Scientist: The target is a DUF433 domain-containing protein from Nostocales: MDIQSCLRDRRIIHSDPEIMSGTPVFVGTRVPLQTFFDYLEGEAGLAEFLEDFPHLQAQVLLVLEVIAKAMLDQERTARAHST

The starting antibody Fv, numbered sequentially along each chain, is: VH: EVQLVESGGGLVQPGGSLRLSCAASGFTRRFFFMNWVRQAPGKGLEWVGEIQKFVRSETTHYAESVKGRFTISRDDSKNSLYLQMNSLKTEDTAVYYCARDVFGGGSSRYDDDDDNPWGQGTTVTVSS VL: DIVMTQTPLSLSVTPGQPASISCKSSQSLTVGGEYHWFNWVLQKPGQSPQRLIYEATYRDSGVPDRFSGSGSGTDFTLKISRVEAEDVGVYYCMQSLKGLTFGQGTKLEIK

In silico complex, binder last:
Amino acid sequence: MDIQSCLRDRRIIHSDPEIMSGTPVFVGTRVPLQTFFDYLEGEAGLAEFLEDFPHLQAQVLLVLEVIAKAMLDQERTARAHST
Amino acid sequence: EVQLVESGGGLVQPGGSLRLSCAASGFTRRFFFMNWVRQAPGKGLEWVGEIQKFVRSETTHYAESVKGRFTISRDDSKNSLYLQMNSLKTEDTAVYYCARDVFGGGSSRYDDDDDNPWGQGTTVTVSS
Amino acid sequence: DIVMTQTPLSLSVTPGQPASISCKSSQSLTVGGEYHWFNWVLQKPGQSPQRLIYEATYRDSGVPDRFSGSGSGTDFTLKISRVEAEDVGVYYCMQSLKGLTFGQGTKLEIK
């Protein structure tokens, strides 16, 4: 299961063709998932994101959790195949 | 306190142009979605368009009745929203309001900044 | 285009009596089973519009608790438990999923 499918199943993000042309957004908003990462690439990072979107703190922590666990699982699977 | 003040309305002939301004004042959270809404004399509310702006994107959407004739822009350094109206028609006669929407779609469940402000409106009259 | 249909278009109510306004949308305004892109707006005589209810059920700051919103999907209702003289004006339902589209308005008057 890819990362975005996991985030949708956990009701963190939603994609609707009529909302932002199908861009994944945080549920209950039109704030794109990509906007979170755009802030992280910027100088102010997470702190500025949470000043602008204080209600999304739990959701973005869950996004990072899902991504981190998926990367760790991929690493374990890769090591098992290379033995 | 947060206020939205529209200006730039007036009398203009059909085919003319007019530029409306909406100035925001007071301390407030950054506005990511701003809207223009109009009301013809004796009629209901009609959406004109929106501008949505995030750190790396800016997108506008318009009602079909004004698409191609009206342009929405904003200047964040002046906390201002603009509506450029070209090729005006008599059916564009209305009071024009600006309105904010923090998250797009009216979701302010976690926004405790202020009321849902609408400006007081500015009147545009298009007639010969 | 999302069409919003209000009923009734006019109400005349004795002070202290309840009022109810219905709004139907041409497509569902409920996303994720629980997020409603639906609002109620009041325009009092000679004033700018003001939002009363957001996400179908939540009252904006300063809105008396005699106002309540309910509904989901395509069917939404605003109720006023006891109408007061200050409640006169035109009530609009508004969808906020794709731009902002308004119903025709319901004029509430005191009898």
């Amino acid at each position: 299961m890819d990362i975005q499918s996991c985030l949708r199943d956990r009701r963190i993000i939603h994609s609707d063709p009529e909302i932002m042309s199908g861009t994944p957004v945080f549920v209950g908003t039109r704030v794109p998932l990509q906007t979170f990462f755009d802030y992280l690439e910027g100088e102010a990072g997470l702190a500025e994101f949470l000043e602008d979107f204080p209600h999304l703190q739990a959701q973005v922590l869950l996004v990072l959790e899902v991504i981190a666990k998926a990367m760790l699982d991929q690493e374990r699977t890769a090591r098992a195949h290379s033995t | 306190e947060v206020q939205l003040v529209e200006s730039g309305g007036g009398l203009v002939q059909p085919g003319g142009s007019l530029r409306l301004s909406c100035a925001a004042s007071g301390f407030t959270r950054r506005f990511f979605f701003m809207n223009w809404v109009r009301q013809a004399p004796g009629k209901g509310l009609e959406w004109v368009g929106e501008i949505q702006k995030f750190v790396r994107s800016e997108t506008t959407h318009y009602a079909e009745s004004v698409k191609g004739r009206f342009t929405i822009s904003r200047d964040d350094s002046k906390n201002s929203l603009y509506l450029q109206m070209n090729s005006l028609k008599t059916e564009d006669t209305a009071v024009y309001y600006c309105a904010r929407d923090v998250f797009g779609g009216g979701s302010s469940r976690y926004d405790d900044d202020d009321d849902n402000p609408w400006g007081q409106g500015t009147t545009v009259t298009v007639s010969s | 285009d999302i069409v919003m249909t209000q009923t009734p278009l006019s109400l005349s109510v004795t002070p202290g009596q309840p009022a109810s306004i219905s709004c139907k949308s041409s497509q569902s305004l409920t996303v994720g089973g629980e997020y409603h892109w639906f609002n109620w707006v009041l325009q009092k005589p000679g004033q700018s519009p003001q939002r009363l209810i957001y996400e179908a059920t939540y009252r904006d700051s300063g809105v008396p608790d005699r106002f309540s919103g309910s509904g989901s999907g395509t069917d939404f209702t605003l109720k006023i438990s006891r109408v007061e003289a200050e409640d006169v004006g035109v009530y609009y339902c508004m969808q906020s999923l794709k731009g902002l589209t308004f119903g025709q308005g319901t004029k509430l008057e005191i009898k």

Colleague: Every structure and binding outcome here is a prediction, with no measurements behind it.

Scientist: Round one makes VH F103→D and G105→L. F103 rests against target F53 and H55 and pairs backbones with R30, which G105 grazes. True or false: these would favor binding.

Colleague: True, as predicted, so both carry forward. D103 only brushes target G28, but L105 takes over F53, and its backbone hydrogen-bonds to H55. The leucine plausibly replaces the lost ring's hydrophobic contact.

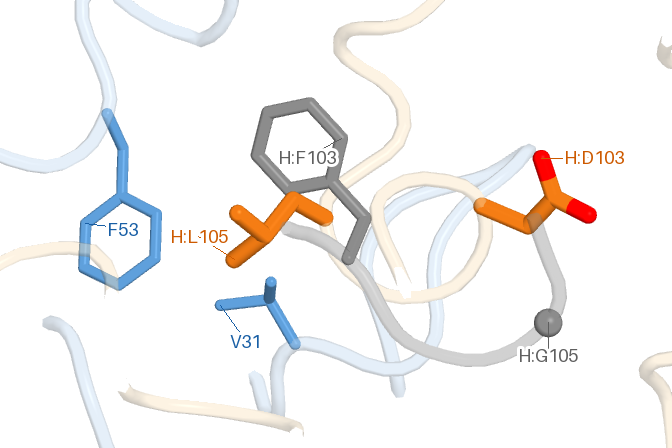
VH F103→D and G105→L by target V31 and F53, with old side chains gray, new ones orange and target residues blue. The close-ups each come from a single predicted structure, whose polar contacts are dashed; some don't hold up in repeat predictions, and the text doesn't count them.

Scientist: VH R29 forms salt bridges with target E48, E51 and D52, while VH R30 touches target P54. Do R29→Q and R30→I improve binding?

Colleague: No, predicted binding worsens. Neither replacement keeps a steady contact, probably because this acidic patch needs a positive partner.

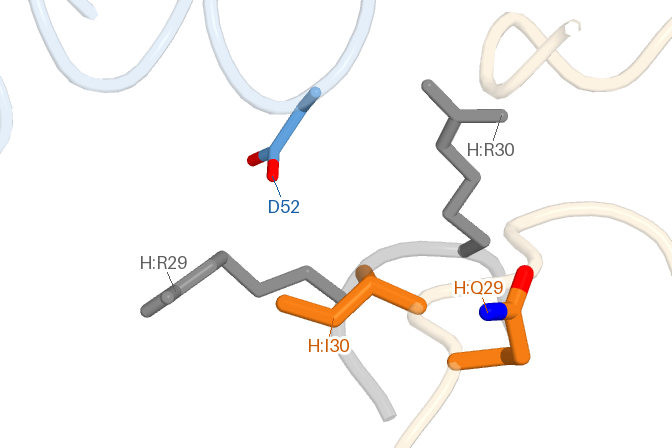
VH R29→Q and R30→I near target D52.

Scientist: VH F54 lies against target P32, T35 and F53, and VH D103 brushes target G28. What's the verdict on F54→P with D103→E?

Colleague: Unfavorable, with weaker modelled binding. P54 loses its hold, E103 only grazes target G28 and R30, and the pose shifts. Proline likely cannot cover the surface the aromatic ring does.

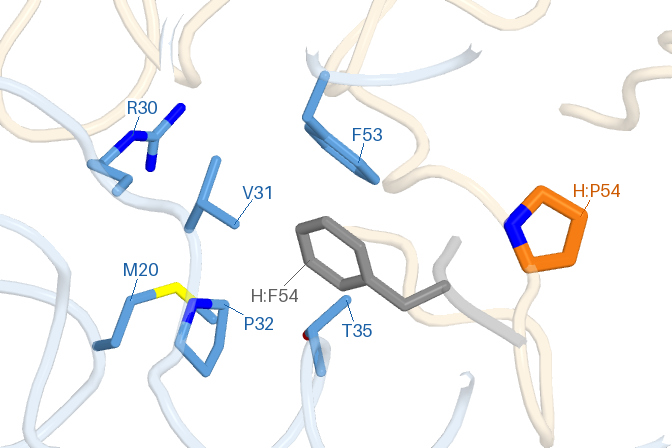
VH F54→P with target M20, R30, V31, P32, T35 and F53.

Scientist: VH Y110 contacts target H55, and VL S96 skims target R30. True or false: Y110→H with S96→E would improve on the running best.

Colleague: False; binding is expected to weaken. H110 still meets target H55, but VH S107 no longer does, and E96 finds no stable partner. An unpaired charge may be costly there.

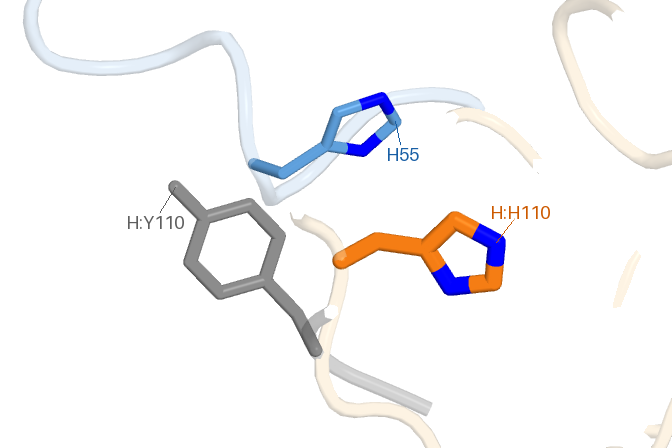
VH Y110→H beside target H55.

Scientist: VH V55 touches target D38 and Y39, and VH R56 bridges to target D38 and E41. Do V55→Q and R56→K help?

Colleague: No, the prediction is roughly neutral, so the running best stands. Q55 keeps target Y39, while K56 touches target D38 and bridges only to E41. Retaining the positive charge may be enough.

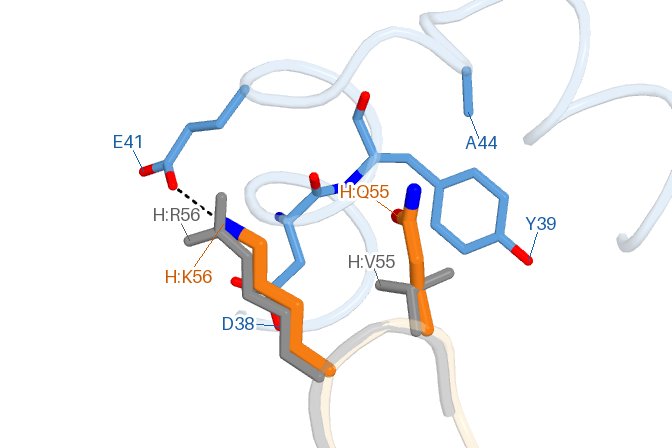
VH V55→Q and R56→K with target D38, Y39, E41 and A44.

Scientist: What's the verdict on VH F54→E with VL W37→N? F54 covers target P32, T35 and F53, and W37 spans target I19, G28, T29 and R30.

Colleague: Unfavorable: computed binding weakens. E54 sits near the like charge of target D38, N37 has no lasting contact, and the pose moves. Repulsion and lost aromatic packing could both contribute.

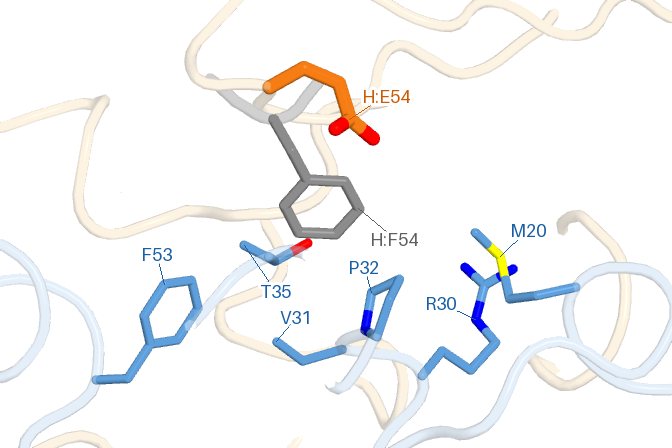
VH F54→E among target residues including P32, T35 and F53.

Scientist: Next are VH F33→Y and VL W37→K, where both old rings lean on target R30. True or false: these would favor binding.

Colleague: False; they disfavor it in the model. Y33 keeps target R30, but K37 holds only target G28, through packing and a hydrogen bond to its backbone. A slender lysine seems a poor substitute for tryptophan's broad face.

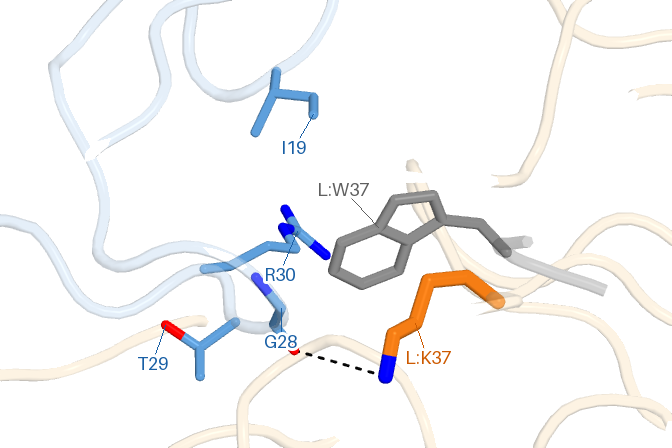
VL W37→K with target I19, G28, T29 and R30.

Scientist: Do VH F33→Y, E50→D, R56→S and Y110→Q improve binding? On the target, F33 contacts R30, E50 grazes it, R56 bridges to D38 and E41, and Y110 meets H55.

Colleague: No, they make predicted binding worse. Y33 keeps its contact, D50 has none, S56 hydrogen-bonds to target D38, and Q110 scarcely reaches target H55. The lost salt bridges are one possible cause.

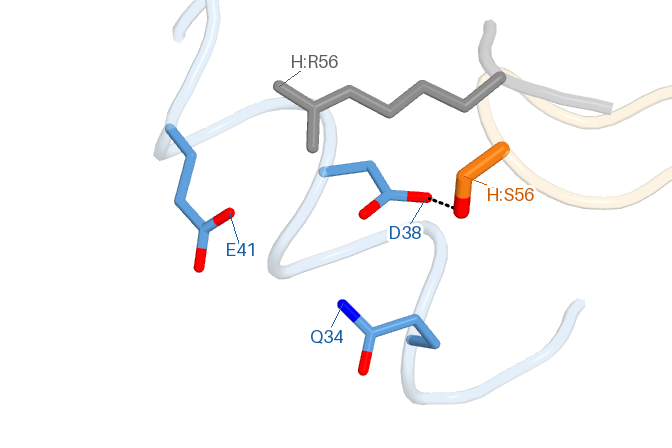
VH R56→S near target Q34, D38 and E41.

Scientist: This round makes VH G104→P and G106→E with VL G32→S and G33→D. G104 pairs backbones with target R30, G106 skims target G28, T29 and H55, G32 grazes target R11 and H14, and G33 has no steady partner. What's the verdict?

Colleague: Favorable: predicted binding improves, and all four stay. P104 brushes target G28, E106 rests on target H55, and VH D103 now engages target T29 and R30. S32 hydrogen-bonds to target H14 and D16, while D33 bonds to target R11 and G28 and lies against H14 and V27. Replacing glycines may also steady both loops, though no substitution can be credited alone.

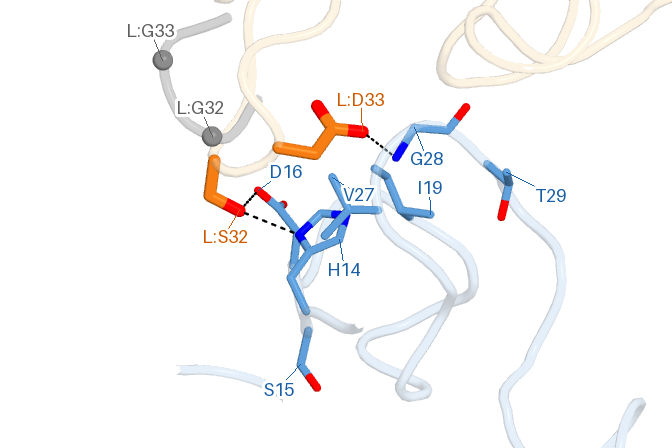
VL G32→S and G33→D among target residues including H14, D16, V27 and G28.

Scientist: VH L105 now pairs backbones with target G28 and nestles against G28, T29 and H55. VL W37 still covers target I19 and G28 through R30. True or false: L105→V with W37→Q would favor binding.

Colleague: False; predicted binding is far weaker. V105 contacts target T29, V31 and F53 without the backbone bond, and Q37 disengages. Loosening two grips on one target loop probably explains the size of the drop.

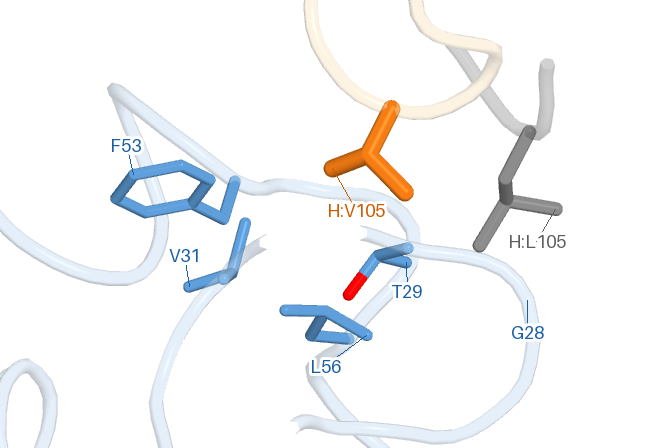
VH L105→V with target G28, T29, V31, F53 and L56.

Scientist: Do VH R56→V and D101→S with VL V31→I and E34→R help? R56 bridges to target D38 and E41, and D101 to target R30. V31 touches target I19, and E34 grazes target R11.

Colleague: No, modelled binding worsens. V56 merely touches target D38, S101 hydrogen-bonds to target R30, I31 moves to target H14, and R34 holds nothing. These contacts apparently cannot replace the salt bridges.

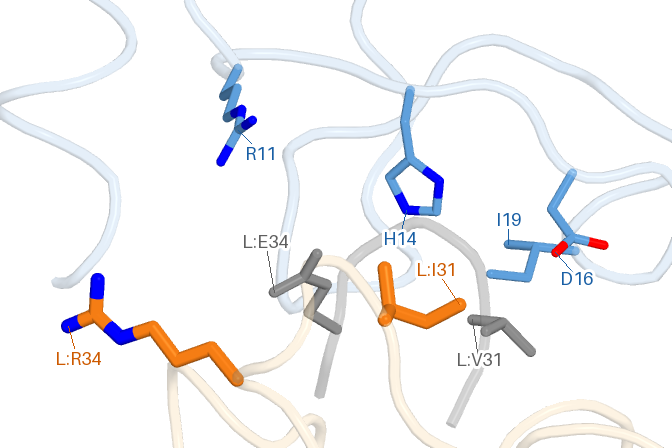
VL V31→I and E34→R near target R11, H14, D16 and I19.

Scientist: What's the verdict on VH R56→G and D101→P, at those same salt-bridging positions?

Colleague: Unfavorable, with weaker binding expected. G56 loses contact and P101 only skims target R30. VL E34 gains a bridge to target R11, seemingly too little to offset the missing charge pairs.

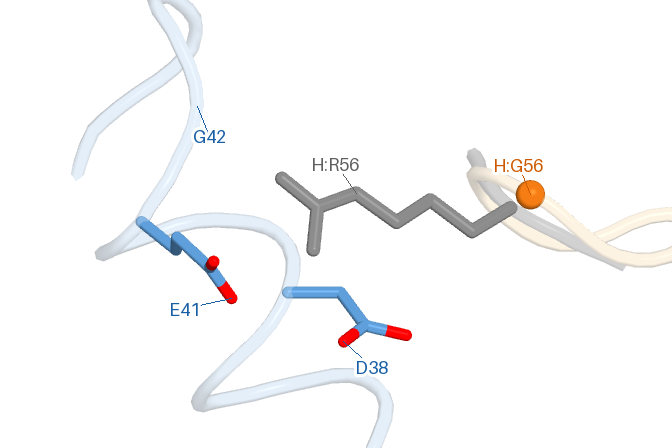
VH R56→G beside target D38, E41 and G42.

Scientist: Consider VH F54→W with VL V31→R, L97→K and K98→H. F54 covers target V31, P32, T35 and F53. VL V31 touches target I19, L97 touches target E18 and I19, and K98 bridges to that E18. True or false: the set would favor binding.

Colleague: False; computed binding falls sharply. W54 adds target M20 and R30, R31 bonds to target T29's backbone, and K97 bridges to target E18, which H98 touches. But the pose shifts, and VH D101 and D103 lose their bonds to target R30 as VH E106 gains one. That rearrangement may outweigh the additions.

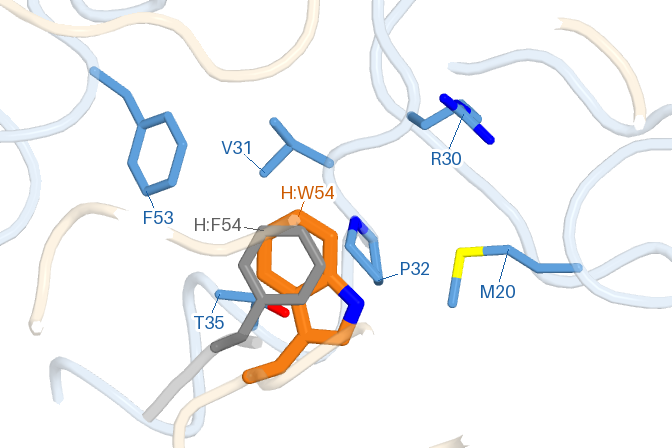
VH F54→W with target M20, R30, V31, P32, T35 and F53.

Scientist: VH F32 sits against target D52 and F53, and VH L105 against target G28, T29 and H55. Do F32→R and L105→P improve binding?

Colleague: No, the prediction is much worse. R32 keeps target F53 and bonds to D52's backbone, but P105 comes away. Proline lacks an amide hydrogen and restricts the backbone, which could prevent pairing with target G28.

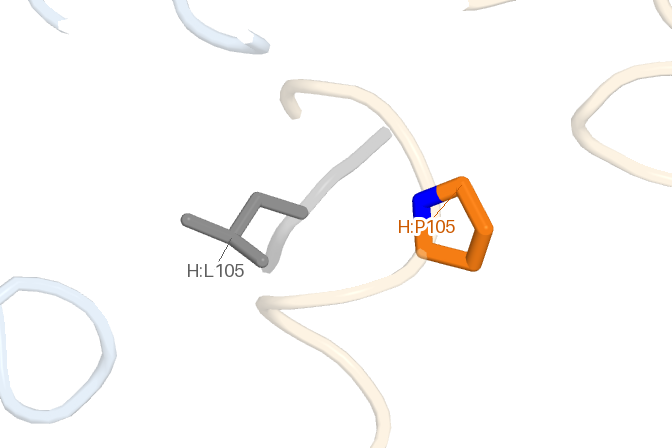
VH L105→P, with no target residue close enough to draw.

Scientist: What's the verdict on VH F27→I and L105→F with VL Y35→A and S96→G? F27 has no stable contact, and L105 holds target G28, T29 and H55. Y35 covers target V27 and G28, and S96 grazes target R30.

Colleague: Strongly unfavorable in the model. I27 and G96 change no contacts of their own, but F105 keeps only target T29, and A35 hardly reaches target G28. The loosened hold around G28 is the likely cost.

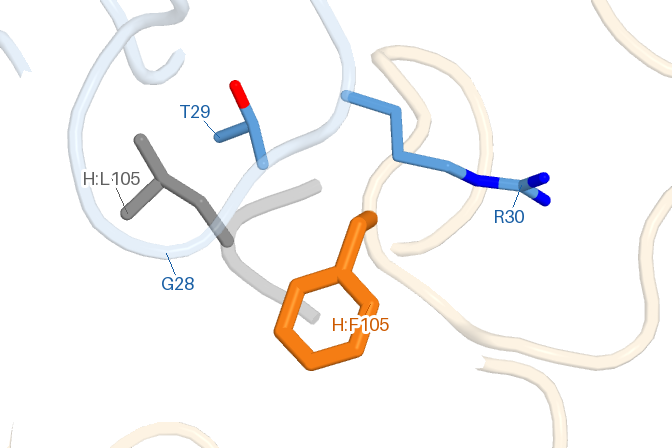
VH L105→F by target G28, T29 and R30.

Scientist: Now take VH R56→S, D101→P and L105→I with VL S32→T. R56 and D101 have their salt bridges, L105 its backbone bond to target G28, and S32 hydrogen bonds to target H14 and D16. True or false: these would beat the running best.

Colleague: False; far weaker binding is predicted. S56 hydrogen-bonds to target D38, P101 grazes target R30, and T32 meets target R11 and H14. I105 touches target G28 and H55 without the backbone bond. Losing that bond alongside the bridges probably compounds the damage.

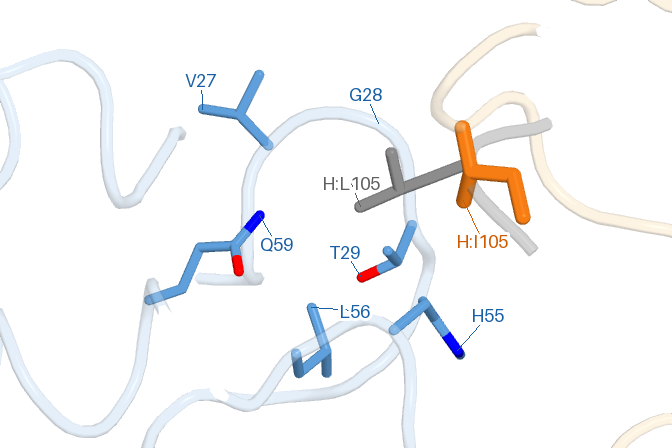
VH L105→I among target residues including G28, T29 and H55.

Scientist: Do VH R29→G, D101→G and E106→R with VL D33→L help? R29 bridges to target E48 and D52, and D101 to target R30. E106 touches target H55, and D33 bonds to target R11 and G28.

Colleague: No, expected binding declines. The VH replacements only brush target D52, R30 and H55 respectively, and L33 touches target R11 and V27 without hydrogen bonds. Lost polar pairings likely outweigh a new bridge from VH E50 to target R30.

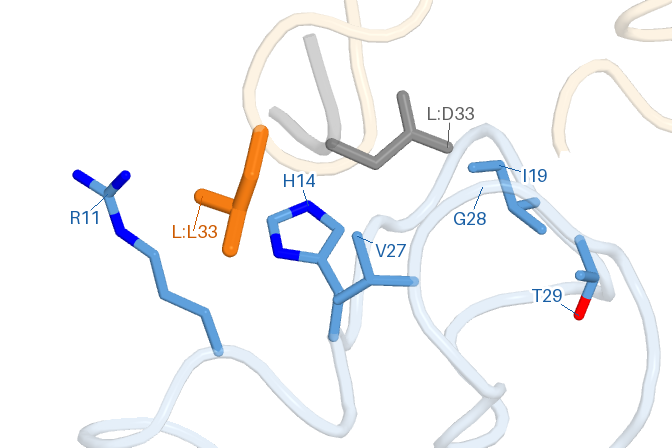
VL D33→L among target residues including R11, H14, V27 and G28.

Scientist: VH F27 has no steady partner, and VH Q52 skims target M20 and R30. What's the verdict on F27→K with Q52→V?

Colleague: Favorable: modelled binding improves, and both are kept. V52 settles against target M20, plausibly a better nonpolar match for methionine. K27 makes no lasting contact, so contacts cannot explain any part it plays.

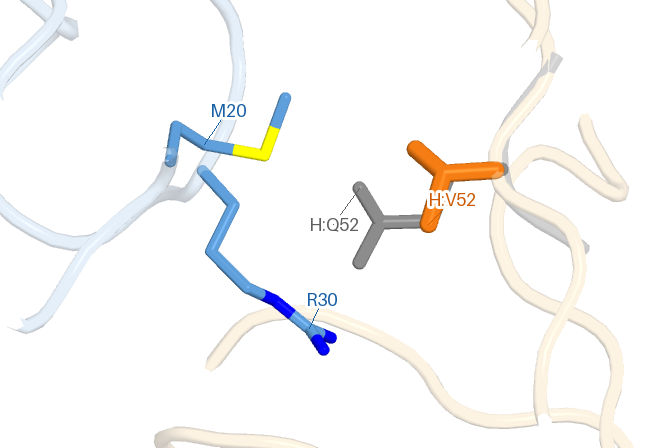
VH Q52→V beside target M20 and R30.

Scientist: Which design is best overall?

Colleague: The one carrying VH F27→K, Q52→V, F103→D, G104→P, G105→L and G106→E, plus VL G32→S and G33→D. It is predicted to bind far better than the start, with a confidently modelled interface: VH: EVQLVESGGGLVQPGGSLRLSCAASGKTRRFFFMNWVRQAPGKGLEWVGEIVKFVRSETTHYAESVKGRFTISRDDSKNSLYLQMNSLKTEDTAVYYCARDVDPLESSRYDDDDDNPWGQGTTVTVSS VL: DIVMTQTPLSLSVTPGQPASISCKSSQSLTVSDEYHWFNWVLQKPGQSPQRLIYEATYRDSGVPDRFSGSGSGTDFTLKISRVEAEDVGVYYCMQSLKGLTFGQGTKLEIK

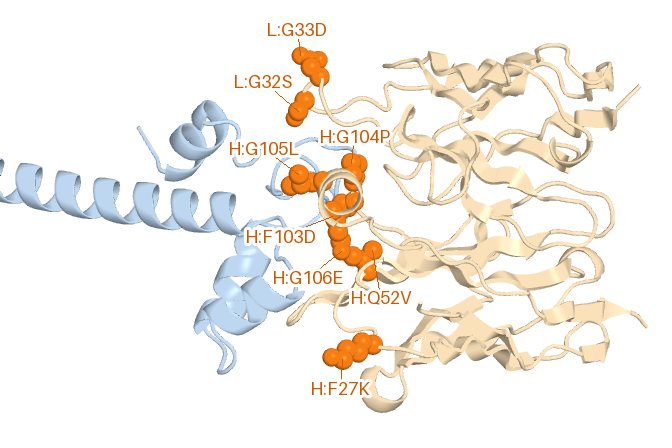
The final complex, with the target pale blue, the binder pale orange and side chains that differ from the start as orange spheres.

Scientist: So what does this target want from a binder?

Colleague: Substitutions come in groups, so individual roles are inferred. The predictions favor a close hold on the target loop from G28 to R30: leucine at VH 105 pairing backbones with G28, aromatics at VL 35 and 37, and aspartates at VH 101 and 103 meeting the arginine's charge. They also favor phenylalanine at VH 54 against target P32 and F53, a small hydrophobic residue at VH 52 against target M20, and small polar residues at VL 32 and 33. The target's acidic helical patches suit positive charges at VH 29 and 56, with lysine tolerated at 56.

They argue against removing those charges, replacing VL W37 with a polar residue, or changing VH F54, even to a larger ring. Above all, they favor keeping VH L105: every design that trades it for valine, isoleucine, phenylalanine or proline loses the backbone bond and is predicted to bind far worse.